The target was TusD, a subunit of a sulfurtransferase complex from Gammaproteobacteria: MNYTLVVYGAPYSTQASHSALRLAEALPAQGHRVTTVFFYHDGVHNGSSLMQPPQDEPHLLARWRALHADQQCELLVCVAAAVKRGIHDASEATRHGHEAHALEAPFELTGVGQLLVASQHSDRTVTFAP

The starting binder was a nanobody, numbered here sequentially along its chain rather than by an antibody scheme: QVQLQESGGGLVQPGGSLRLSCAASGSIESLHLVGWYRQDPGKGRELVALIVRNGRLIYAGSVKGRFTISRDNAKNTVYLEMSSLKPEDTAVYYCNAHTFYSEDLDEPFWGQGTQVTVSS

Computed backbone of the complex, before any changes:
């Protein structure tokens, strides 16, 4: 089956990101695939390339990047929720007059309507709240 | 703010064709999703077809191969070409749009609707 995952909870503040990663990493052994991870609300903080946990903690950013590389899934971040919370890519930073940005490939900013599109092409949609 | 106006509905015999139009007050190129839903009496609205900002087209399984969605950016209009119409296609057809910078998936823009009736 193809899965869309929706992550509402912030990394390192709730279990939402960790639980979503655990499911996504386990799905291939069950013959399933994550096609899209959509980061919404506080979950948009997962898209910050500036995250740097201590060495004895999981590197969630690295696990998301590995997930993208291994399963070729899209890592989509709600643009409205992200820019509201200070998470910009280069284009949005320029549009708002910011000299810095945190969101980099393979994460992509997109409209919230892309969640509807992803769900239409998935067999299941699973939400991870705070 | 986006305003949407549908036209082209009417009465048609089974097997017939219709073309629905949706004129937008703003540029349809700036919208994230634009398309069509339909509603039977006493039921919720169901997806018919969508155009994504990147050009991708989405169809409900019940209309695939019979309906074609397209847009004309110069006329700021989205079309639904309906062919091989069946009585079960009878519904009010609504134009629908989502903006790129909205945080709320549940607050799209809707047109007023246009009636399509397929009856002998």
């Amino acid at each position: 089956m193809n899965y869309t995952l929706v992550v509402y909870g912030a990394p390192y503040s709730t279990q939402a990101s960790h639980s979503a990663l655990r499911l996504a990493e386990a799905l291939p052994a069950q013959g399933h695939r994550v096609t899209t991870v959509f980061f919404y609300h506080d979950g948009v903080h997962n898209g910050s390339s500036l995250m740097q946990p201590p060495q004895d903690e999981p590197h969630l950013l690295a696990r998301w990047r590995a997930l993208h590389a291994d399963q070729q899934c899209e890592l989509l971040v709600c643009v409205a929720a992200a820019v509201k919370r200070g998470i910009h890519d280069a284009s949005e930073a320029t549009r708002h007059g910011h000299e810095a940005h945190a969101l980099e490939a393979p994460f992509e900013l997109t409209g919230v309507g892309q969640l509807l599109v992803a769900s239409q092409h998935s067999d299941r949609t699973v939400t991870f709240a705070p | 703010q986006v305003q949407l106006q549908e036209s082209g509905g009417g009465l048609v015999q089974p097997g017939g064709s219709l073309r629905l139009s949706c004129a937008a007050s703003g540029s349809i190129e700036s919208l994230h999703l634009v398309g069509w839903y339909r509603q039977d009496p006493g039921k919720g609205r169901e997806l018919v077809a969508l155009i994504v900002r990147n050009g991708r087209l989405i169809y409900a399984g019940s209309v695939k191969g019979r309906f074609t969605i397209s847009r004309d950016n110069a006329k700021n209009t989205v079309y639904l070409e309906m062919s091989s119409l069946k009585p079960e296609d009878t519904a009010v057809y609504y134009c629908n749009a989502h903006t790129f910078y909205s945080e709320d998936l549940d607050e799209p823009f809707w047109g007023q609707g246009t009636q399509v009736t397929v009856s002998s």

The site on TusD was mostly helical. One helix carried Val112 through His121, and other helical stretches supplied Val79 through Arg85, Glu92 and Arg95. Tyr40 and Thr110 lay on strands, and Gly111 in a loop. All structures and binding effects described here were computed, and none was measured.

The starting nanobody, which had no reliable modelled pose, served as the first running best. Swapping its arginine 56 to methionine, in CDR2, weakened predicted binding. The swap removed a positive charge, but neither version settled on the target, so no contact could explain the result.

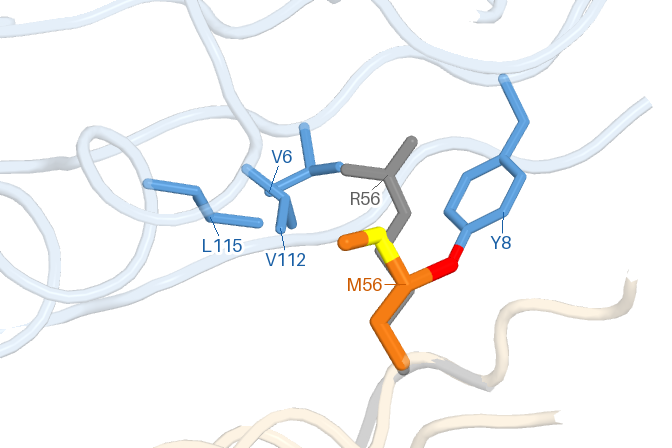
Arginine 56 to methionine near target Val6, Tyr8, Val112 and Leu115, with the old binder laid onto the new pose (old side chain gray, new orange, target residues blue). These views use one predicted model apiece and draw its polar contacts as dashes; the discussion ignores those that don't recur across predictions.

Arginine 56 to alanine, with tyrosine 101 to arginine in CDR3, was a probable impairment. The pose remained uncertain, leaving no basis for blaming either swap, and the starting design stayed the running best.

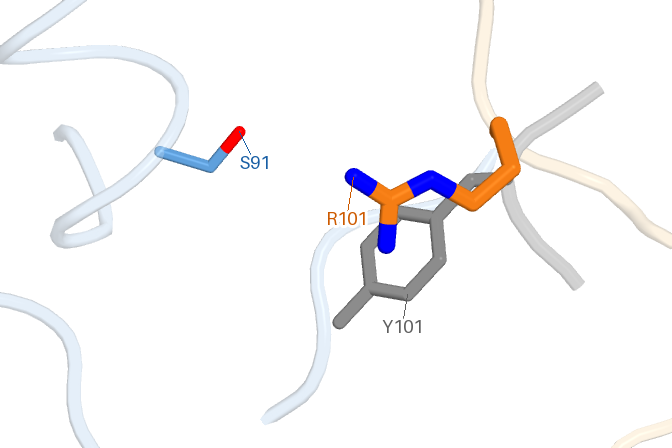
Tyrosine 101 to arginine near target Ser91, with the old binder laid onto the new pose.

Judged against the running best, histidine 32 to glutamate in CDR1, with aspartate 104 to threonine in CDR3, conferred improved predicted binding. A credible pose now appeared. Binder Glu32 lay against target Thr110, Gly111 and Gln114, hydrogen bonding to Gln114 and the Gly111 backbone, while binder Thr104 only grazed target Tyr40 and Val112. A carboxylate is a good acceptor for exposed amide groups, although the paired swaps could not be credited separately. Both were carried forward.

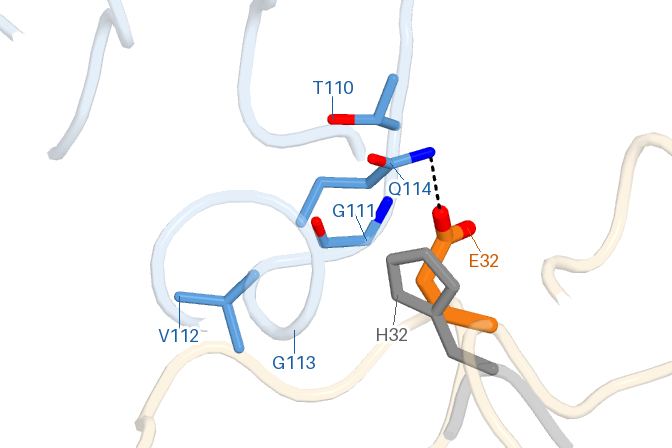
Histidine 32 to glutamate beside target Thr110, Gly111 and Gln114.

A CDR3 variant combining tyrosine 101 to leucine and serine 102 to asparagine was set against the new running best, and its predicted binding was far inferior. The model could no longer place the binder. Its Tyr101 had rested on target Val79 and hydrogen bonded to Glu92 and Arg95, whereas its Ser102 had only brushed Cys78, Ala80 and Val112. Losing the tyrosine was the likelier cause, though neither swap was isolated.

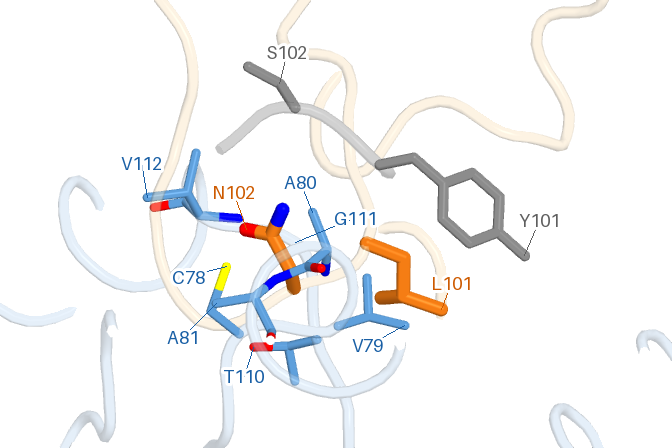
Tyrosine 101 to leucine and serine 102 to asparagine near target Cys78, Val79 and Ala80, overlaid on the earlier pose.

In this binder, threonine 99 to leucine in CDR3 greatly boosted predicted binding, and the variant became the running best. Neither side chain touched the target consistently, and the only contact gained was between binder Glu32 and target Gly113. Leucine may have steadied the loop, but the contacts did not account for so large an effect.

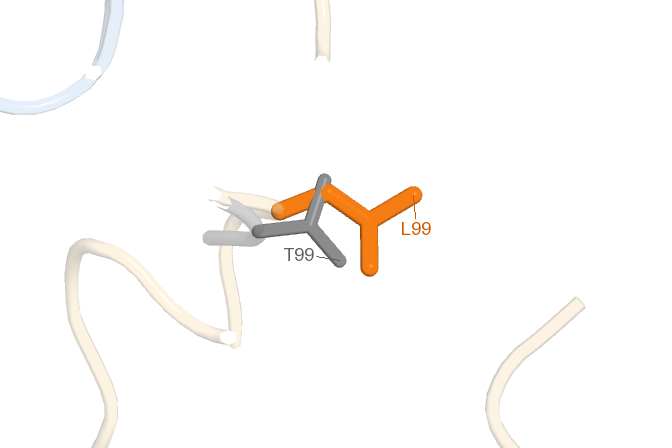
Threonine 99 to leucine, with no target residue close enough to draw.

Swapping phenylalanine 100 to threonine in CDR3 weakened predicted binding. The ring had covered target Val79, Thr110 and Gly111, while threonine merely skimmed Val79, Gly111 and Val112. Glycine leaves its backbone exposed, and a broad, flat side chain probably suited that surface better.

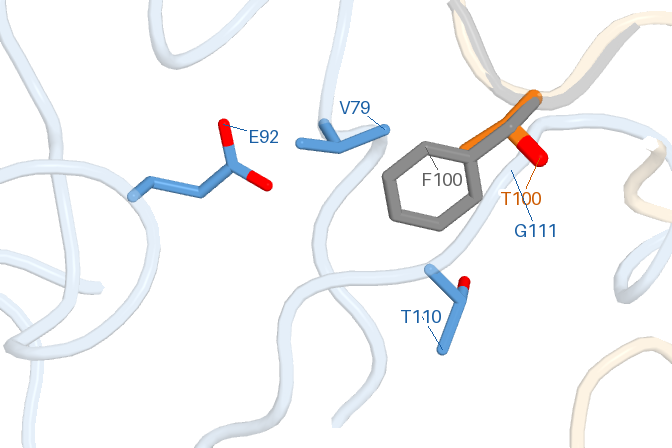
Phenylalanine 100 to threonine near target Val79, Thr110 and Gly111.

Leucine 33 to phenylalanine, in CDR1, was a probable impairment. Both residues sat against target Gly113 and Val117, but the surroundings shifted. Binder Tyr37 gained a hydrogen bond to target Gln120 and binder His98 reached Gly113, while binder Glu32 and Ile58 lost contact with Gly113 and Val117, respectively. The larger ring may have altered how the binder sat on the helix.

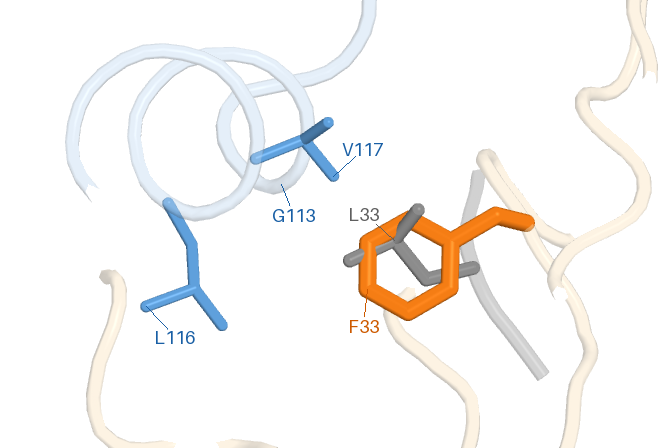
Leucine 33 to phenylalanine beside target Gly113, Leu116 and Val117.

Relative to the running best, leucine 33 to threonine conferred diminished predicted binding. The shorter, more polar residue kept target Gly113 but missed Val117, and binder Glu103 lost its salt bridge to target Arg85. Taken with the phenylalanine result, this suggested that a medium-sized hydrophobic side chain fitted best, and leucine stayed.

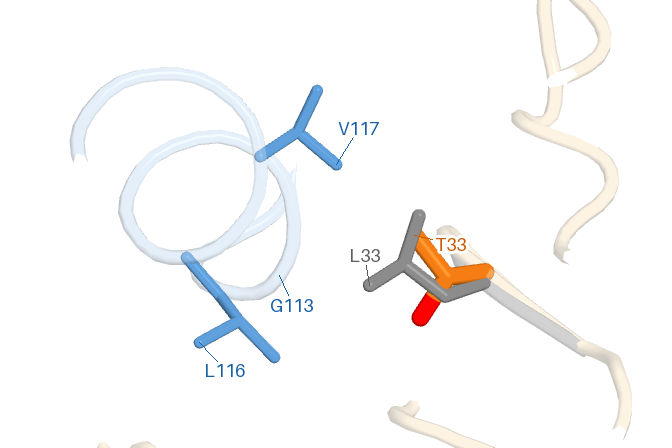
Leucine 33 to threonine beside target Gly113, Leu116 and Val117.

The variant with phenylalanine 100 to glutamate and leucine 105 to proline, both in CDR3, was computed to bind far less well than the running best. No dependable pose remained. Binder Leu105 had nestled against target Val112, Leu115 and Leu116, so two hydrophobic contacts were disturbed at once. Either a charge replacing the ring or a proline constraining the loop could have been responsible.

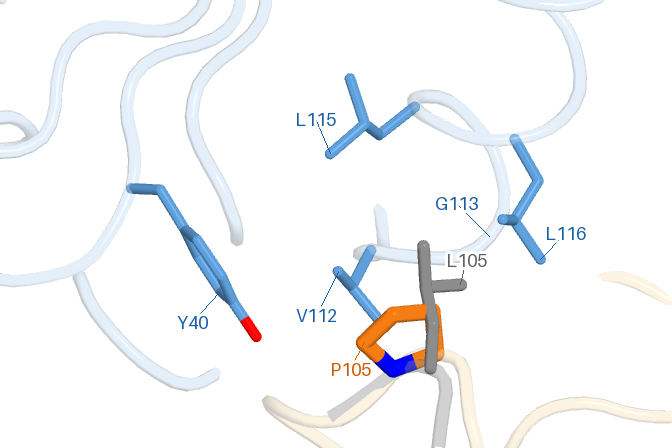
Leucine 105 to proline near target Val112, Leu115 and Leu116.

Phenylalanine 100 to methionine, together with tyrosine 101 to valine, sharply reduced predicted binding and also left the pose unresolved. Both replacements were hydrophobic, yet neither offered a ring to lay against target Val79, and valine could not keep the hydrogen bond to Glu92. Hydrophobicity alone was apparently insufficient for this pair.

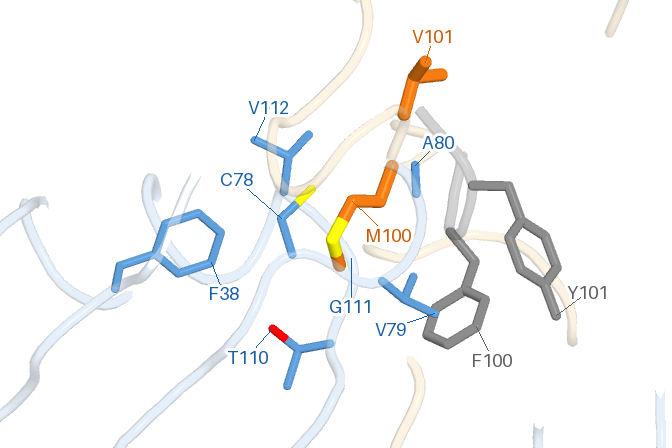
Phenylalanine 100 to methionine and tyrosine 101 to valine near target Val79, Thr110 and Gly111, overlaid on the earlier pose.

Leucine 105 to isoleucine had essentially no effect on predicted binding. The two isomers contacted the same target residues, Val112, Leu115 and Leu116, so this nonpolar patch seemed tolerant of a change in branching. The running best kept its leucine.

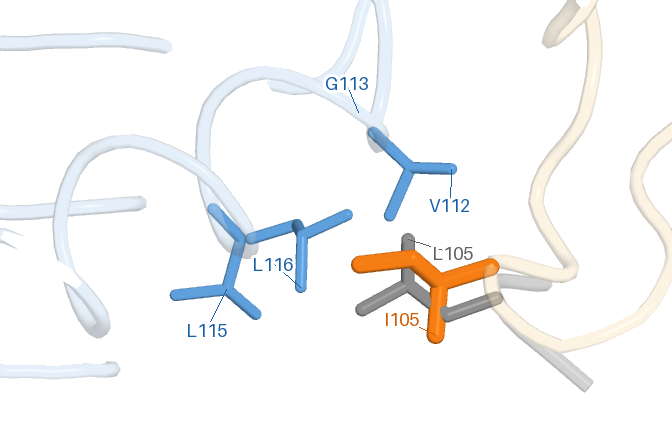
Leucine 105 to isoleucine against target Val112, Leu115 and Leu116.

Tyrosine 101 to valine on its own was a probable impairment, and a large one. Valine touched only target Ala80, giving up the contact with Val79 and the hydrogen bond to Glu92. The salt bridge from binder Glu103 to target Arg85 also disappeared. Tyrosine's value plausibly lay in pairing a ring for packing with a hydroxyl long enough in reach to find a polar partner.

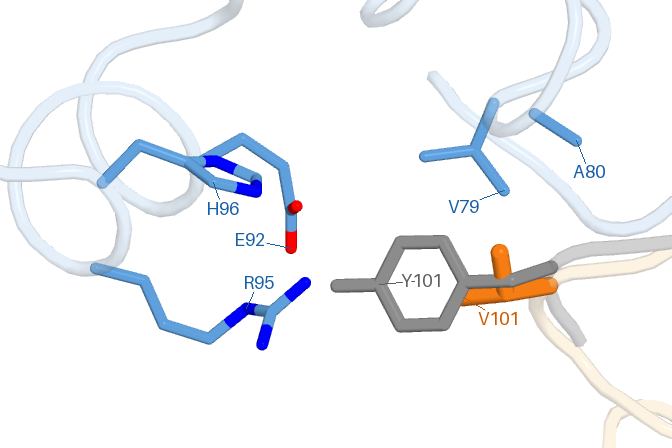
Tyrosine 101 to valine near target Val79, Ala80, Glu92 and Arg95.

Judged against the running best, glutamate 32 to leucine conferred diminished predicted binding. Leucine still lay against target Gly111, Gly113 and Gln114 but could form neither hydrogen bond. Elsewhere, binder Ile58 lost target Val117, Phe100 lost Gly111, and Glu103 lost its salt bridge to Arg85. Filling the space was apparently only part of what glutamate did.

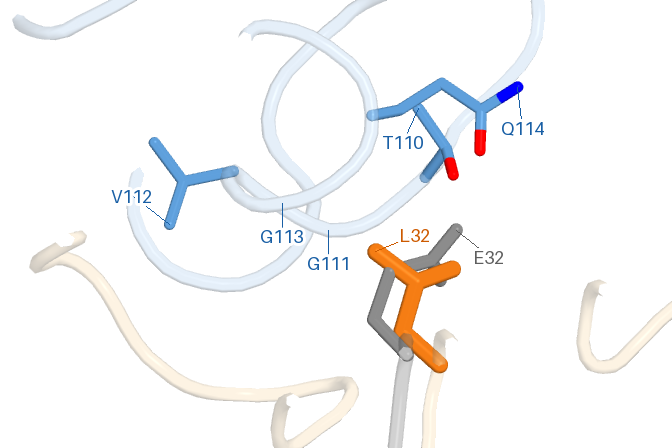
Glutamate 32 to leucine beside target Gly111, Gly113 and Gln114.

The glutamate 32 to serine variant was compared with the running best, and its predicted binding was inferior. Serine made only glancing contact with target Gly111, which binder Phe100 also lost. A new hydrogen bond from binder Asn54 to target Glu108 and a contact from binder His98 to Gly113 did not compensate. Position 32 seemed to need both length and polarity, so glutamate stayed.

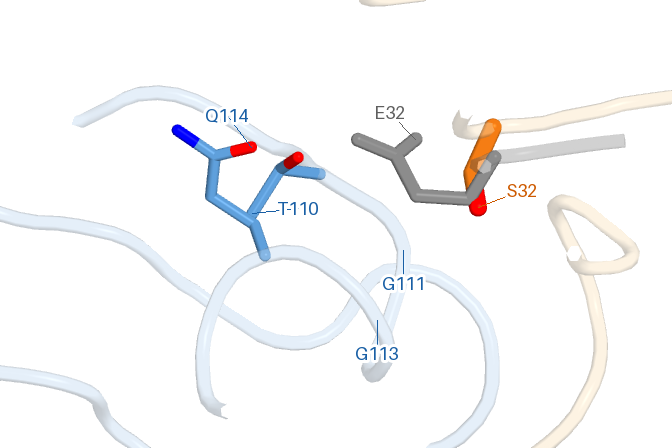
Glutamate 32 to serine near target Thr110, Gly111 and Gln114.

In this binder, tyrosine 101 to aspartate with glutamate 103 to leucine, both in CDR3, reduced predicted binding. Binder Asp101 scarcely reached target Val79 and Ala80 and made no hydrogen bond to Glu92. Binder Leu103 kept the backbone hydrogen bond to target Tyr40 and the packing on Ala80 and Ala81, but lost the salt bridges to Lys84 and Arg85. The contacts did not explain why this pair cost less than valine at 101 alone.

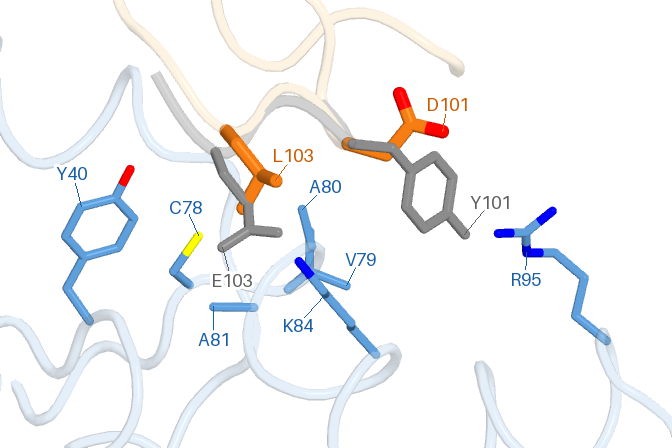
Tyrosine 101 to aspartate and glutamate 103 to leucine near target Val79, Ala80, Ala81 and Lys84.

Swapping leucine 50 to tryptophan in CDR2 greatly improved predicted binding. Leucine had made no lasting contact, whereas the indole spread across target Leu116, Val117 and Gln120, and binder framework residue Leu47 now also met Gln120. The larger side chain probably bridged a gap to the helix and buried more nonpolar surface. This variant became the running best.

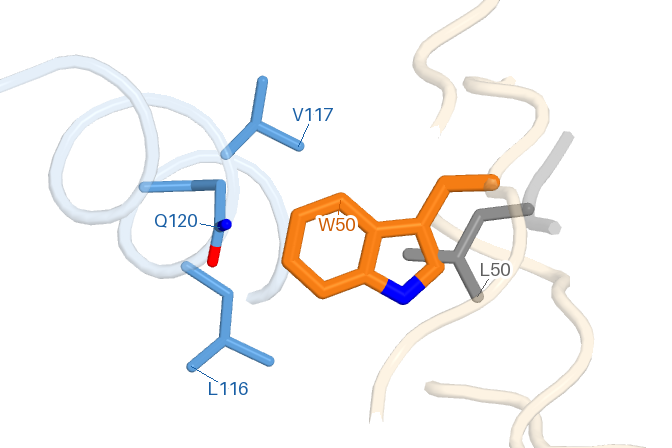
Leucine 50 to tryptophan beside target Leu116, Val117 and Gln120.

Tryptophan 50 to tyrosine, with glutamate 103 to aspartate, was predicted to be a severe impairment. Binder Tyr50 reached only target Leu116. Binder Asp103 retained its links to target Tyr40, Ala80 and Lys84 but lost Ala81 and the Arg85 salt bridge. Both swaps preserved chemical class while shortening reach, and their shares of the loss could not be separated.

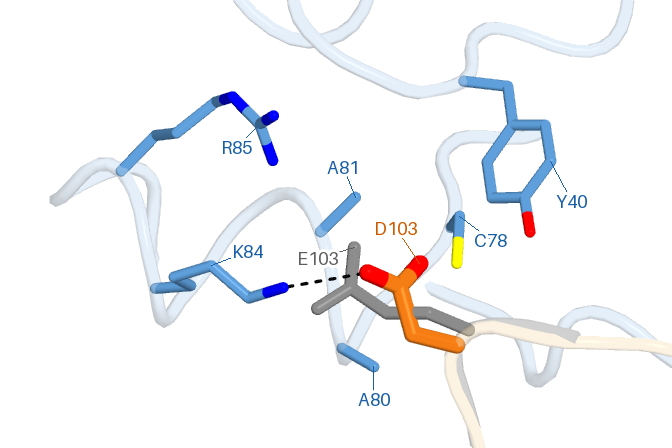
Glutamate 103 to aspartate near target Tyr40, Ala81, Lys84 and Arg85.

The best design overall therefore carried histidine 32 to glutamate, leucine 50 to tryptophan, threonine 99 to leucine and aspartate 104 to threonine. It had a confidently modelled interface and far better predicted binding than the start: QVQLQESGGGLVQPGGSLRLSCAASGSIESLELVGWYRQDPGKGRELVAWIVRNGRLIYAGSVKGRFTISRDNAKNTVYLEMSSLKPEDTAVYYCNAHLFYSETLDEPFWGQGTQVTVSS

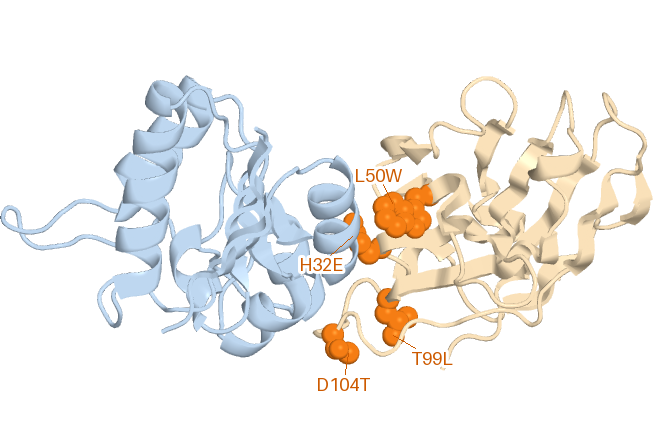
The final complex, with the target pale blue, the binder pale orange and side chains that differ from the start as orange spheres.

Along the target helix from Val112 to His121, the predictions favored hydrophobic side chains of the right size: tryptophan at binder position 50, leucine at 33, and leucine or isoleucine at 105, with binder Leu47, Val52, Ile58 and His98 adding contacts. At the head of that helix, they favored glutamate at 32, which could hydrogen bond to target Gly111 and Gln114.

In CDR3, they favored phenylalanine at 100 over target Val79, Thr110 and Gly111, and tyrosine at 101 reaching Glu92 and Arg95. Glutamate at 103 paired with target Lys84 and Arg85, though it was only ever replaced alongside another swap. Leucine was preferred at 99 despite making no steady contact. The changes to avoid, on these predictions, were removing either CDR3 ring at 100 or 101, giving up the hydrogen bonds at 32, making 33 bulkier or smaller and polar, and shortening 50 and 103 together.